The target was the bacterial thiamine biosynthesis protein ThiS.

Target sequence: MNLTVNGKKAAIADKESLSISGLLDELNVADPLYVTVELNGDIMERINFDSTLVRDGDEIEFLYFMGGGRG

Starting binder: PETESARLLKELVKELREVAMELVNLLMGNPELSRKYSKLLRRYRILIEDAEEIIEEYPEDSEEFIRLSKESREKIERAIEETRRVVEKIRAQ

Co-folded model of the target and the binder:
Amino acid sequence: MNLTVNGKKAAIADKESLSISGLLDELNVADPLYVTVELNGDIMERINFDSTLVRDGDEIEFLYFMGGGRG
Amino acid sequence: PETESARLLKELVKELREVAMELVNLLMGNPELSRKYSKLLRRYRILIEDAEEIIEEYPEDSEEFIRLSKESREKIERAIEETRRVVEKIRAQ
Repeated sequence: MNLTVNGKKAAIADKESLSISGLLDELNVADPLYVTVELNGDIMERINFDSTLVRDGDEIEFLYFMGGGRG
Repeated sequence: PETESARLLKELVKELREVAMELVNLLMGNPELSRKYSKLLRRYRILIEDAEEIIEEYPEDSEEFIRLSKESREKIERAIEETRRVVEKIRAQ
């Protein structure tokens, strides 16, 4: 599937969809406990990361506002 | 010792992160508000990344650093002010 991640194209081979949790693992996102995830303009709650699917053409922003401030 | 220009830039980046997180907490679970302010959050990502690049790439006493730090700080200050007004507006609802 083909995604837009932080304004840049990202391709994930051999997958039609992933959960947000699966996407964090696939892209090797650093410190997934601190990242804020925006999916198609929606700020996603962590409780829904395992059940929310990301699909071809979706836009994702990974935002780091928490982790740097707590040391 | 750290120059004033570097210190002020780092302090403003920290403040922007704090107000941005405050906004994120208000938007979470509200799709309509999240979409309304999505572009603003993306601007914060860019502003923070640009500021961190300045800090990483330039000697803090260089002419380039002083100029880029001043430009970055002006943008960040405006972003902080706008975000505080947005947060206050949302909380008044």

All structures and effects on binding here were computed, not measured, and reflect how a structure prediction model judged the interface.

Trial 1 made two mutations in the binder, Arg17Lys in helix 1 and Tyr44Ala in helix 2. Both old residues lay against target Phe65, and Arg17 also hydrogen-bonded to the backbone of target Tyr64. The predicted effect was positive, and this design became the parent. Lys17 and Ala44 still touched Phe65, and binder Gly29 gained a backbone hydrogen bond with target Ile43. The bond to Tyr64 was lost, as were the links from binder Ser38 to target Glu38 and binder Arg42 to target Glu61. Less bulk around Phe65 may have let the helices settle differently, though neither mutation was tested alone.

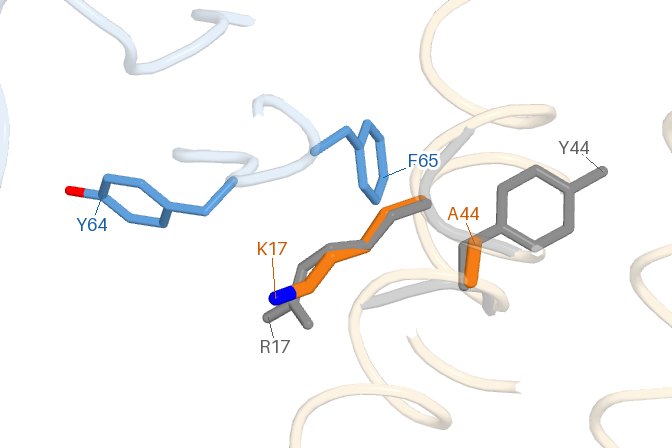
Arg17Lys and Tyr44Ala beside target Tyr64 and Phe65, with old side chains in gray, new ones in orange and target residues in blue. These views use one predicted model apiece and draw its polar contacts as dashes; some don't hold up in repeat predictions, and the text doesn't count them.

Trial 2 combined Leu41Phe and Arg45Lys in helix 2. Leu41 touched target Ile43 and Phe65, while Arg45 met target Asn6 and Leu63 and formed a salt bridge with target Glu61. The variant was predicted to bind far worse. Phe41 added contacts with target Glu38 and Leu63, and Lys45 kept the salt bridge while hydrogen-bonding to target Asn6 and the backbone of target Phe62. These contacts did not explain the drop, although the ring may have been too bulky for the site.

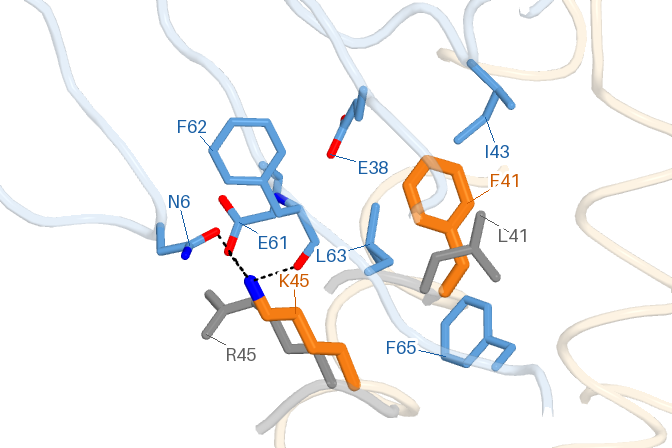
Leu41Phe and Arg45Lys with target Asn6, Glu38, Ile43, Glu61, Phe62, Leu63 and Phe65.

Trial 3 tested Leu41Val alone, shortening the side chain that rested on target Ile43 and Phe65. Its predicted effect was negative. Val41 kept Phe65 but exchanged Ile43 for target Leu63, suggesting that a smaller, purely hydrophobic group gave up leucine's fit without offering enough in return.

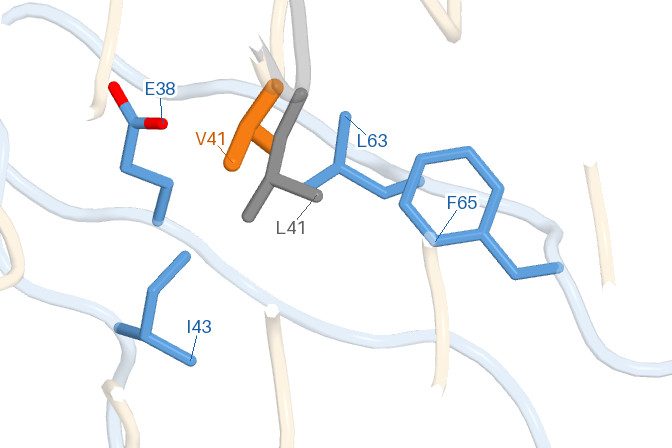
Leu41Val among target Glu38, Ile43, Leu63 and Phe65.

Trial 4 paired Met28Ser, in the loop after helix 1, with Leu41Ile. Met28 lay across target Ile43 and Glu45, and Leu41 contacted target Ile43 and Phe65. Predicted binding was much worse. Ser28 only grazed the target, Ile41 shifted from Ile43 to target Leu63, and binder Arg45 lost its contact with target Asn6. Both mutations thinned the cover over Ile43, a plausible cost that could not be divided between them.

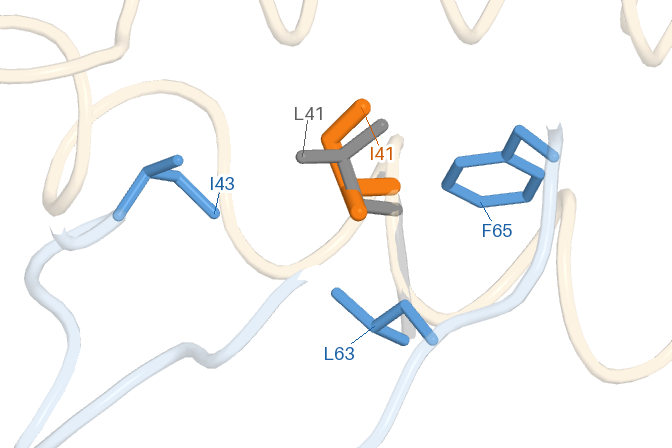
Leu41Ile with target Ile43, Leu63 and Phe65.

Trial 5 introduced Ser5Ala in helix 1, where the serine had no consistent contact with ThiS. The predicted effect was neutral, and the parent was kept. Alanine stayed clear of the target too, so its usual preference for helices apparently mattered little here.

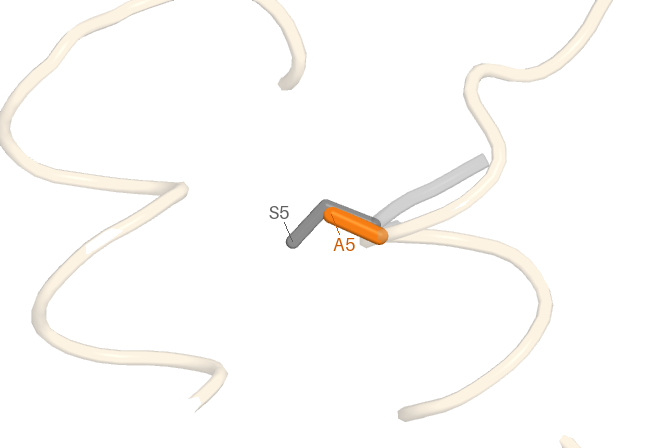
Ser5Ala, with no target residue near enough to draw.

Trial 6 reversed a charge in helix 3 with Glu77Lys, at a position lacking any lasting target contact. Predicted binding was essentially unchanged, and the mutation was not retained. Lys77 found no partner either, probably being too remote for its charge to count.

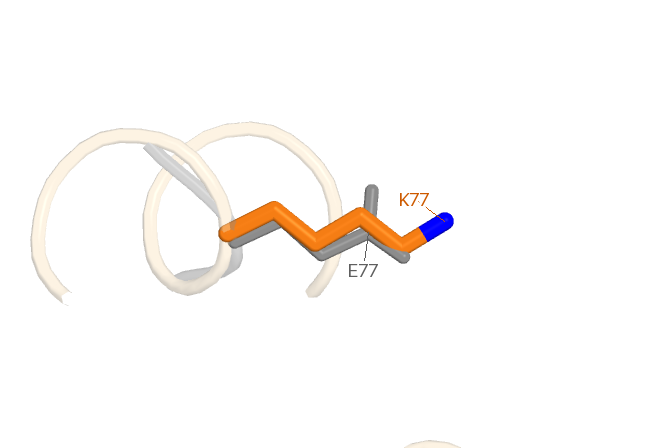
Glu77Lys, with no target residue in range.

Trial 7 brought together Pro31Gly and Leu41Thr in helix 2. Pro31 only brushed target Asp42, while Leu41 sat against target Ile43 and Phe65. This design was predicted to bind better and became the parent. Gly31 remained marginal to the interface, but Thr41 replaced leucine's hydrophobic contacts with a hydrogen bond to target Glu38. Binder Val24 now reached target Ile43, and binder Arg35 leaned on target Gly41. A hydroxyl can satisfy a nearby carboxylate as valine, isoleucine and phenylalanine cannot, which may explain the contrast, though Gly31 could also have contributed.

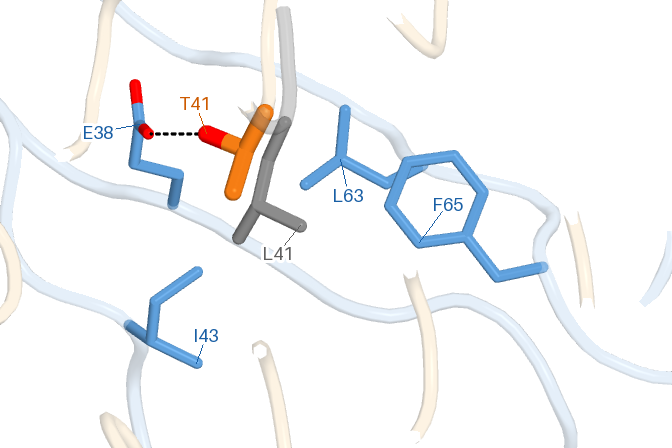
Leu41Thr among target Glu38, Ile43, Leu63 and Phe65.

Trial 8 made Lys17Met and Arg45Tyr. Lys17 touched target Phe65, and Arg45 bridged to target Glu61, hydrogen-bonded to the backbone of target Asn6 and lay along target Leu63. The predicted effect was strongly negative. The binder could no longer be placed reliably, leaving no new contacts to interpret. Tyrosine cannot form arginine's salt bridge, a likely cost, but Met17 may have played a part.

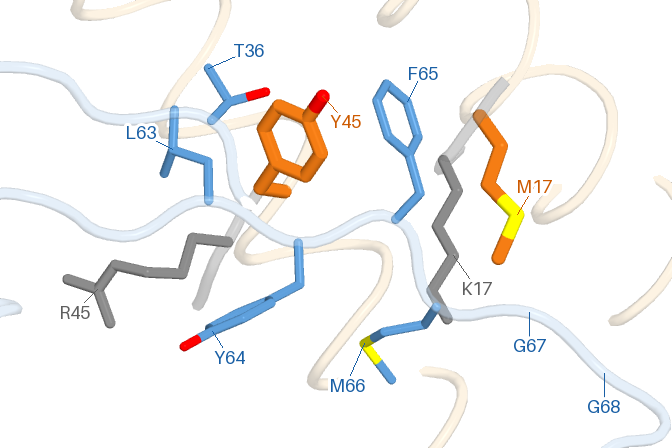
Arg45Tyr and Lys17Met with target residues including Thr36, Leu63, Tyr64, Phe65 and Met66.

Trial 9 repeated Glu77Lys on the current parent, where Glu77 still stood apart from the target. The variant was predicted to bind about as well and was not carried forward. Lys77 also stayed off the interface. Binder Val24 lost its contact with target Ile43, apparently at little cost.

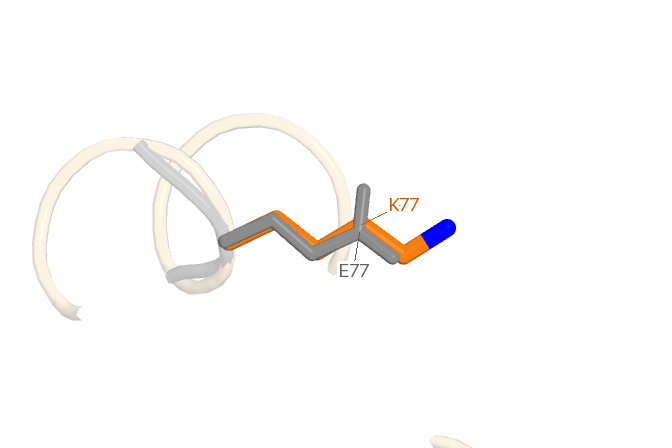
Glu77Lys, with no target residue close enough to show.

Trial 10 was Ser34His in helix 2. The serine nestled against target Asp42 and Ile43 and hydrogen-bonded to the latter's backbone. This single mutation made predicted binding far worse, and no dependable binding mode emerged. Serine's short side chain lets a helix approach another backbone closely, and a histidine ring probably could not fit that space while preserving the bond.

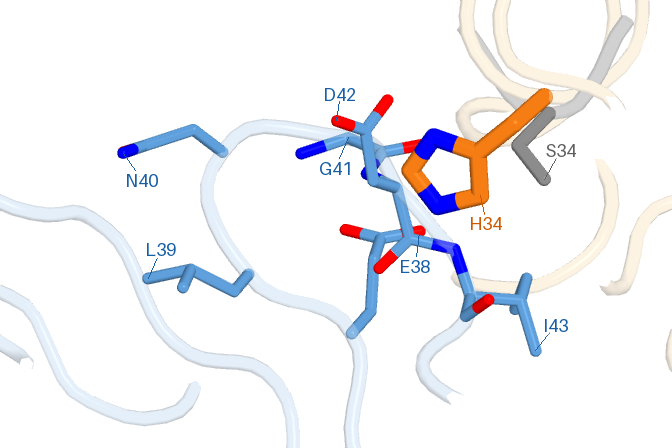
Ser34His laid onto the parent's pose, beside target Glu38 through Ile43.

Trial 11 combined Met21Lys in helix 1 with Arg45Gln. Met21 covered target Phe65 and Met66, while Arg45 engaged target Asn6, Glu61 and Leu63. A large negative effect was predicted, and the binder's position became uncertain. Either mutation could have been responsible, since one brought a charge to a hydrophobic patch and the other removed the charge opposite Glu61.

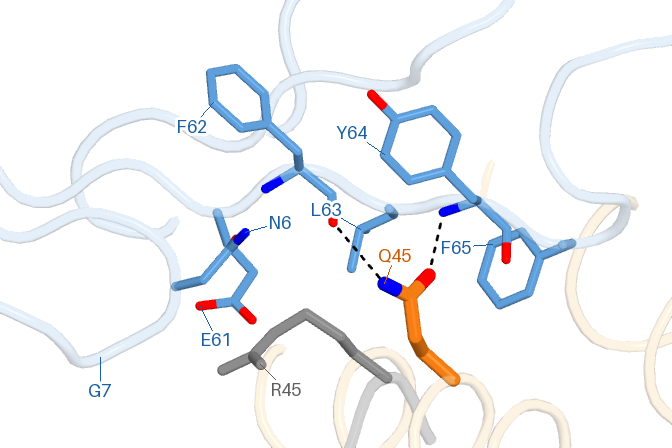
Arg45Gln with target residues including Asn6, Glu61 and Leu63.

Trial 12 tested Lys17Ile with Arg35Lys. Lys17 rested on target Phe65. Arg35, in helix 2, formed a salt bridge with target Asp42 and met target Gly41 through both packing and a backbone hydrogen bond. The pair was predicted to bind much worse, with no trustworthy model of the complex. Lysine keeps the charge but may have lacked arginine's reach, or the branched Ile17 may have fitted poorly beside Phe65.

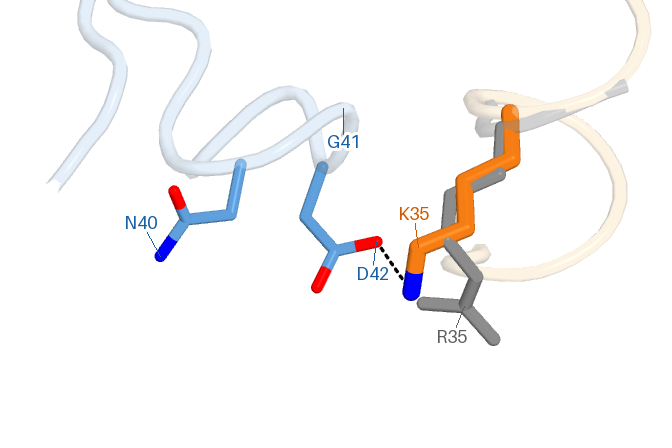
Arg35Lys beside target Asn40, Gly41 and Asp42.

Trial 13 changed two neighbors through Ser34Ile and Arg35Tyr. Together the old residues held the target loop from Gly41 to Ile43. The predicted effect was sharply negative, and the binder had no well-defined placement. Losing both serine's hydrogen bond and arginine's charge was a likely reason, perhaps compounded by crowding.

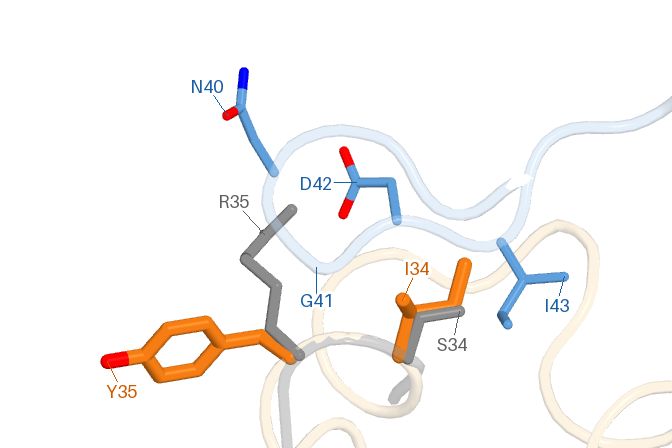
Ser34Ile and Arg35Tyr laid onto the parent's pose, beside target Asn40 through Ile43.

Trial 14 introduced Ala20Asn in helix 1 and Ala44Ile in helix 2, where both alanines touched target Phe65. Binding was predicted to be far worse. The modelled complex was too uncertain to reveal contacts, but the larger side chains may have crowded the ring, and asparagine's polar amide may have suited it poorly.

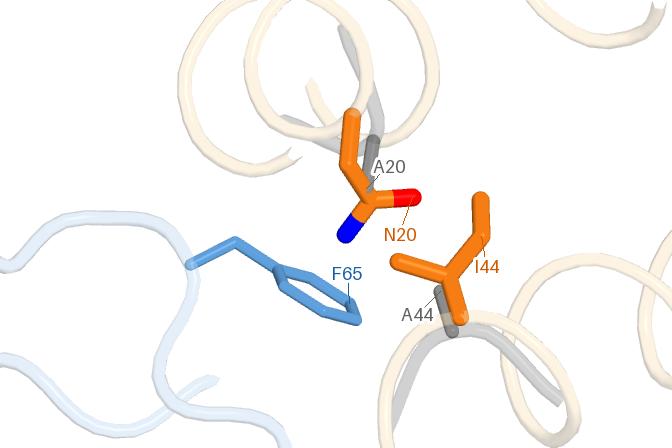
Ala20Asn and Ala44Ile with target Phe65.

Trial 15 made Leu27Ile at the end of helix 1, where leucine contacted target Ile43. The predicted effect was negligible, so the parent stayed. Ile27 made the same contact, suggesting that either hydrophobic shape served.

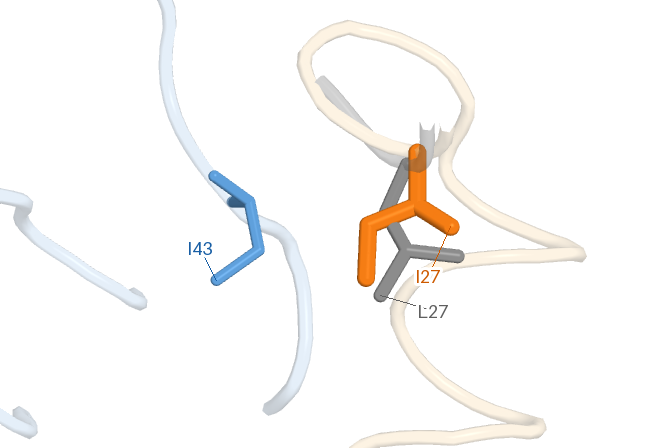
Leu27Ile beside target Ile43.

Trial 16 placed Glu32Pro near the start of helix 2, where the glutamate had no persistent target contact. The variant was predicted to bind better and was kept. Pro32 did not engage ThiS either, so contacts did not account for the gain. Proline often suits a helix's first turn and may have steadied the segment carrying binder Ser34 and Arg35.

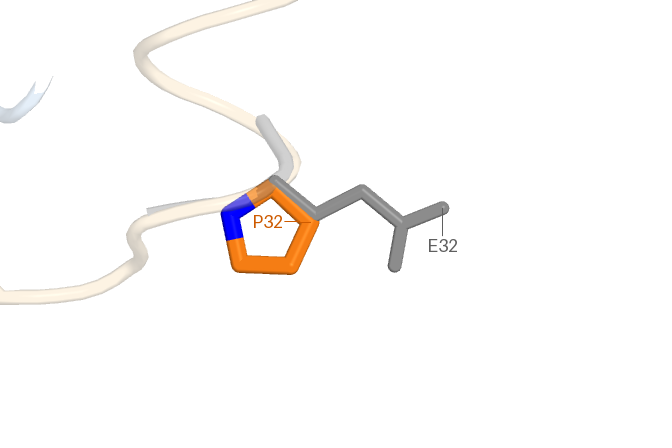
Glu32Pro, with no target residue near enough to appear.

That design was the best overall. It carried Arg17Lys, Pro31Gly, Glu32Pro, Leu41Thr and Tyr44Ala, had a confidently modelled interface, and was predicted to bind far better than the starting binder.

Final binder: PETESARLLKELVKELKEVAMELVNLLMGNGPLSRKYSKLTRRARILIEDAEEIIEEYPEDSEEFIRLSKESREKIERAIEETRRVVEKIRAQ

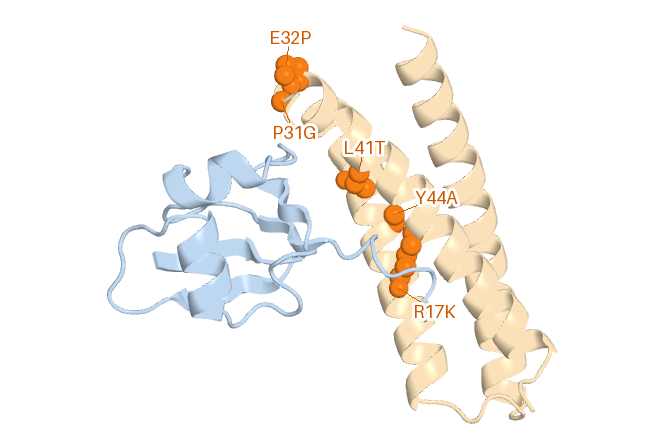
The final complex, with ThiS in pale blue, the binder in pale orange and side chains that differ from the start as orange spheres.

Taken together, the predictions favored a binder that gave target Phe65 a roomy hydrophobic cradle. Small alanines at binder positions 20 and 44 lined it, along with Met21, Val24, Ile48 and the long side chain of Lys17. Target Ile43 was covered by binder Val24, Met28 and either leucine or isoleucine at 27.

Along helix 2, the favored chemistry was largely polar. Binder Ser34 and Arg35, helped by the backbone of loop residue Gly29, held target Gly41 through Ile43. Binder Ser38 and Thr41 offered hydroxyls to target Glu38, while binder Arg42 paired with target Glu38, Glu59 and Glu61, and binder Arg45 with Glu61. Proline at binder position 32 was favored without a direct contact.

The clearest things to avoid, as single mutations predicted to weaken binding, were histidine at binder position 34 and valine at 41. Paired mutations argued less directly against replacing Arg35 or Arg45, enlarging the two alanines, making Met21 or Met28 polar, putting phenylalanine or isoleucine at 41, or swapping Lys17 for a hydrophobic residue.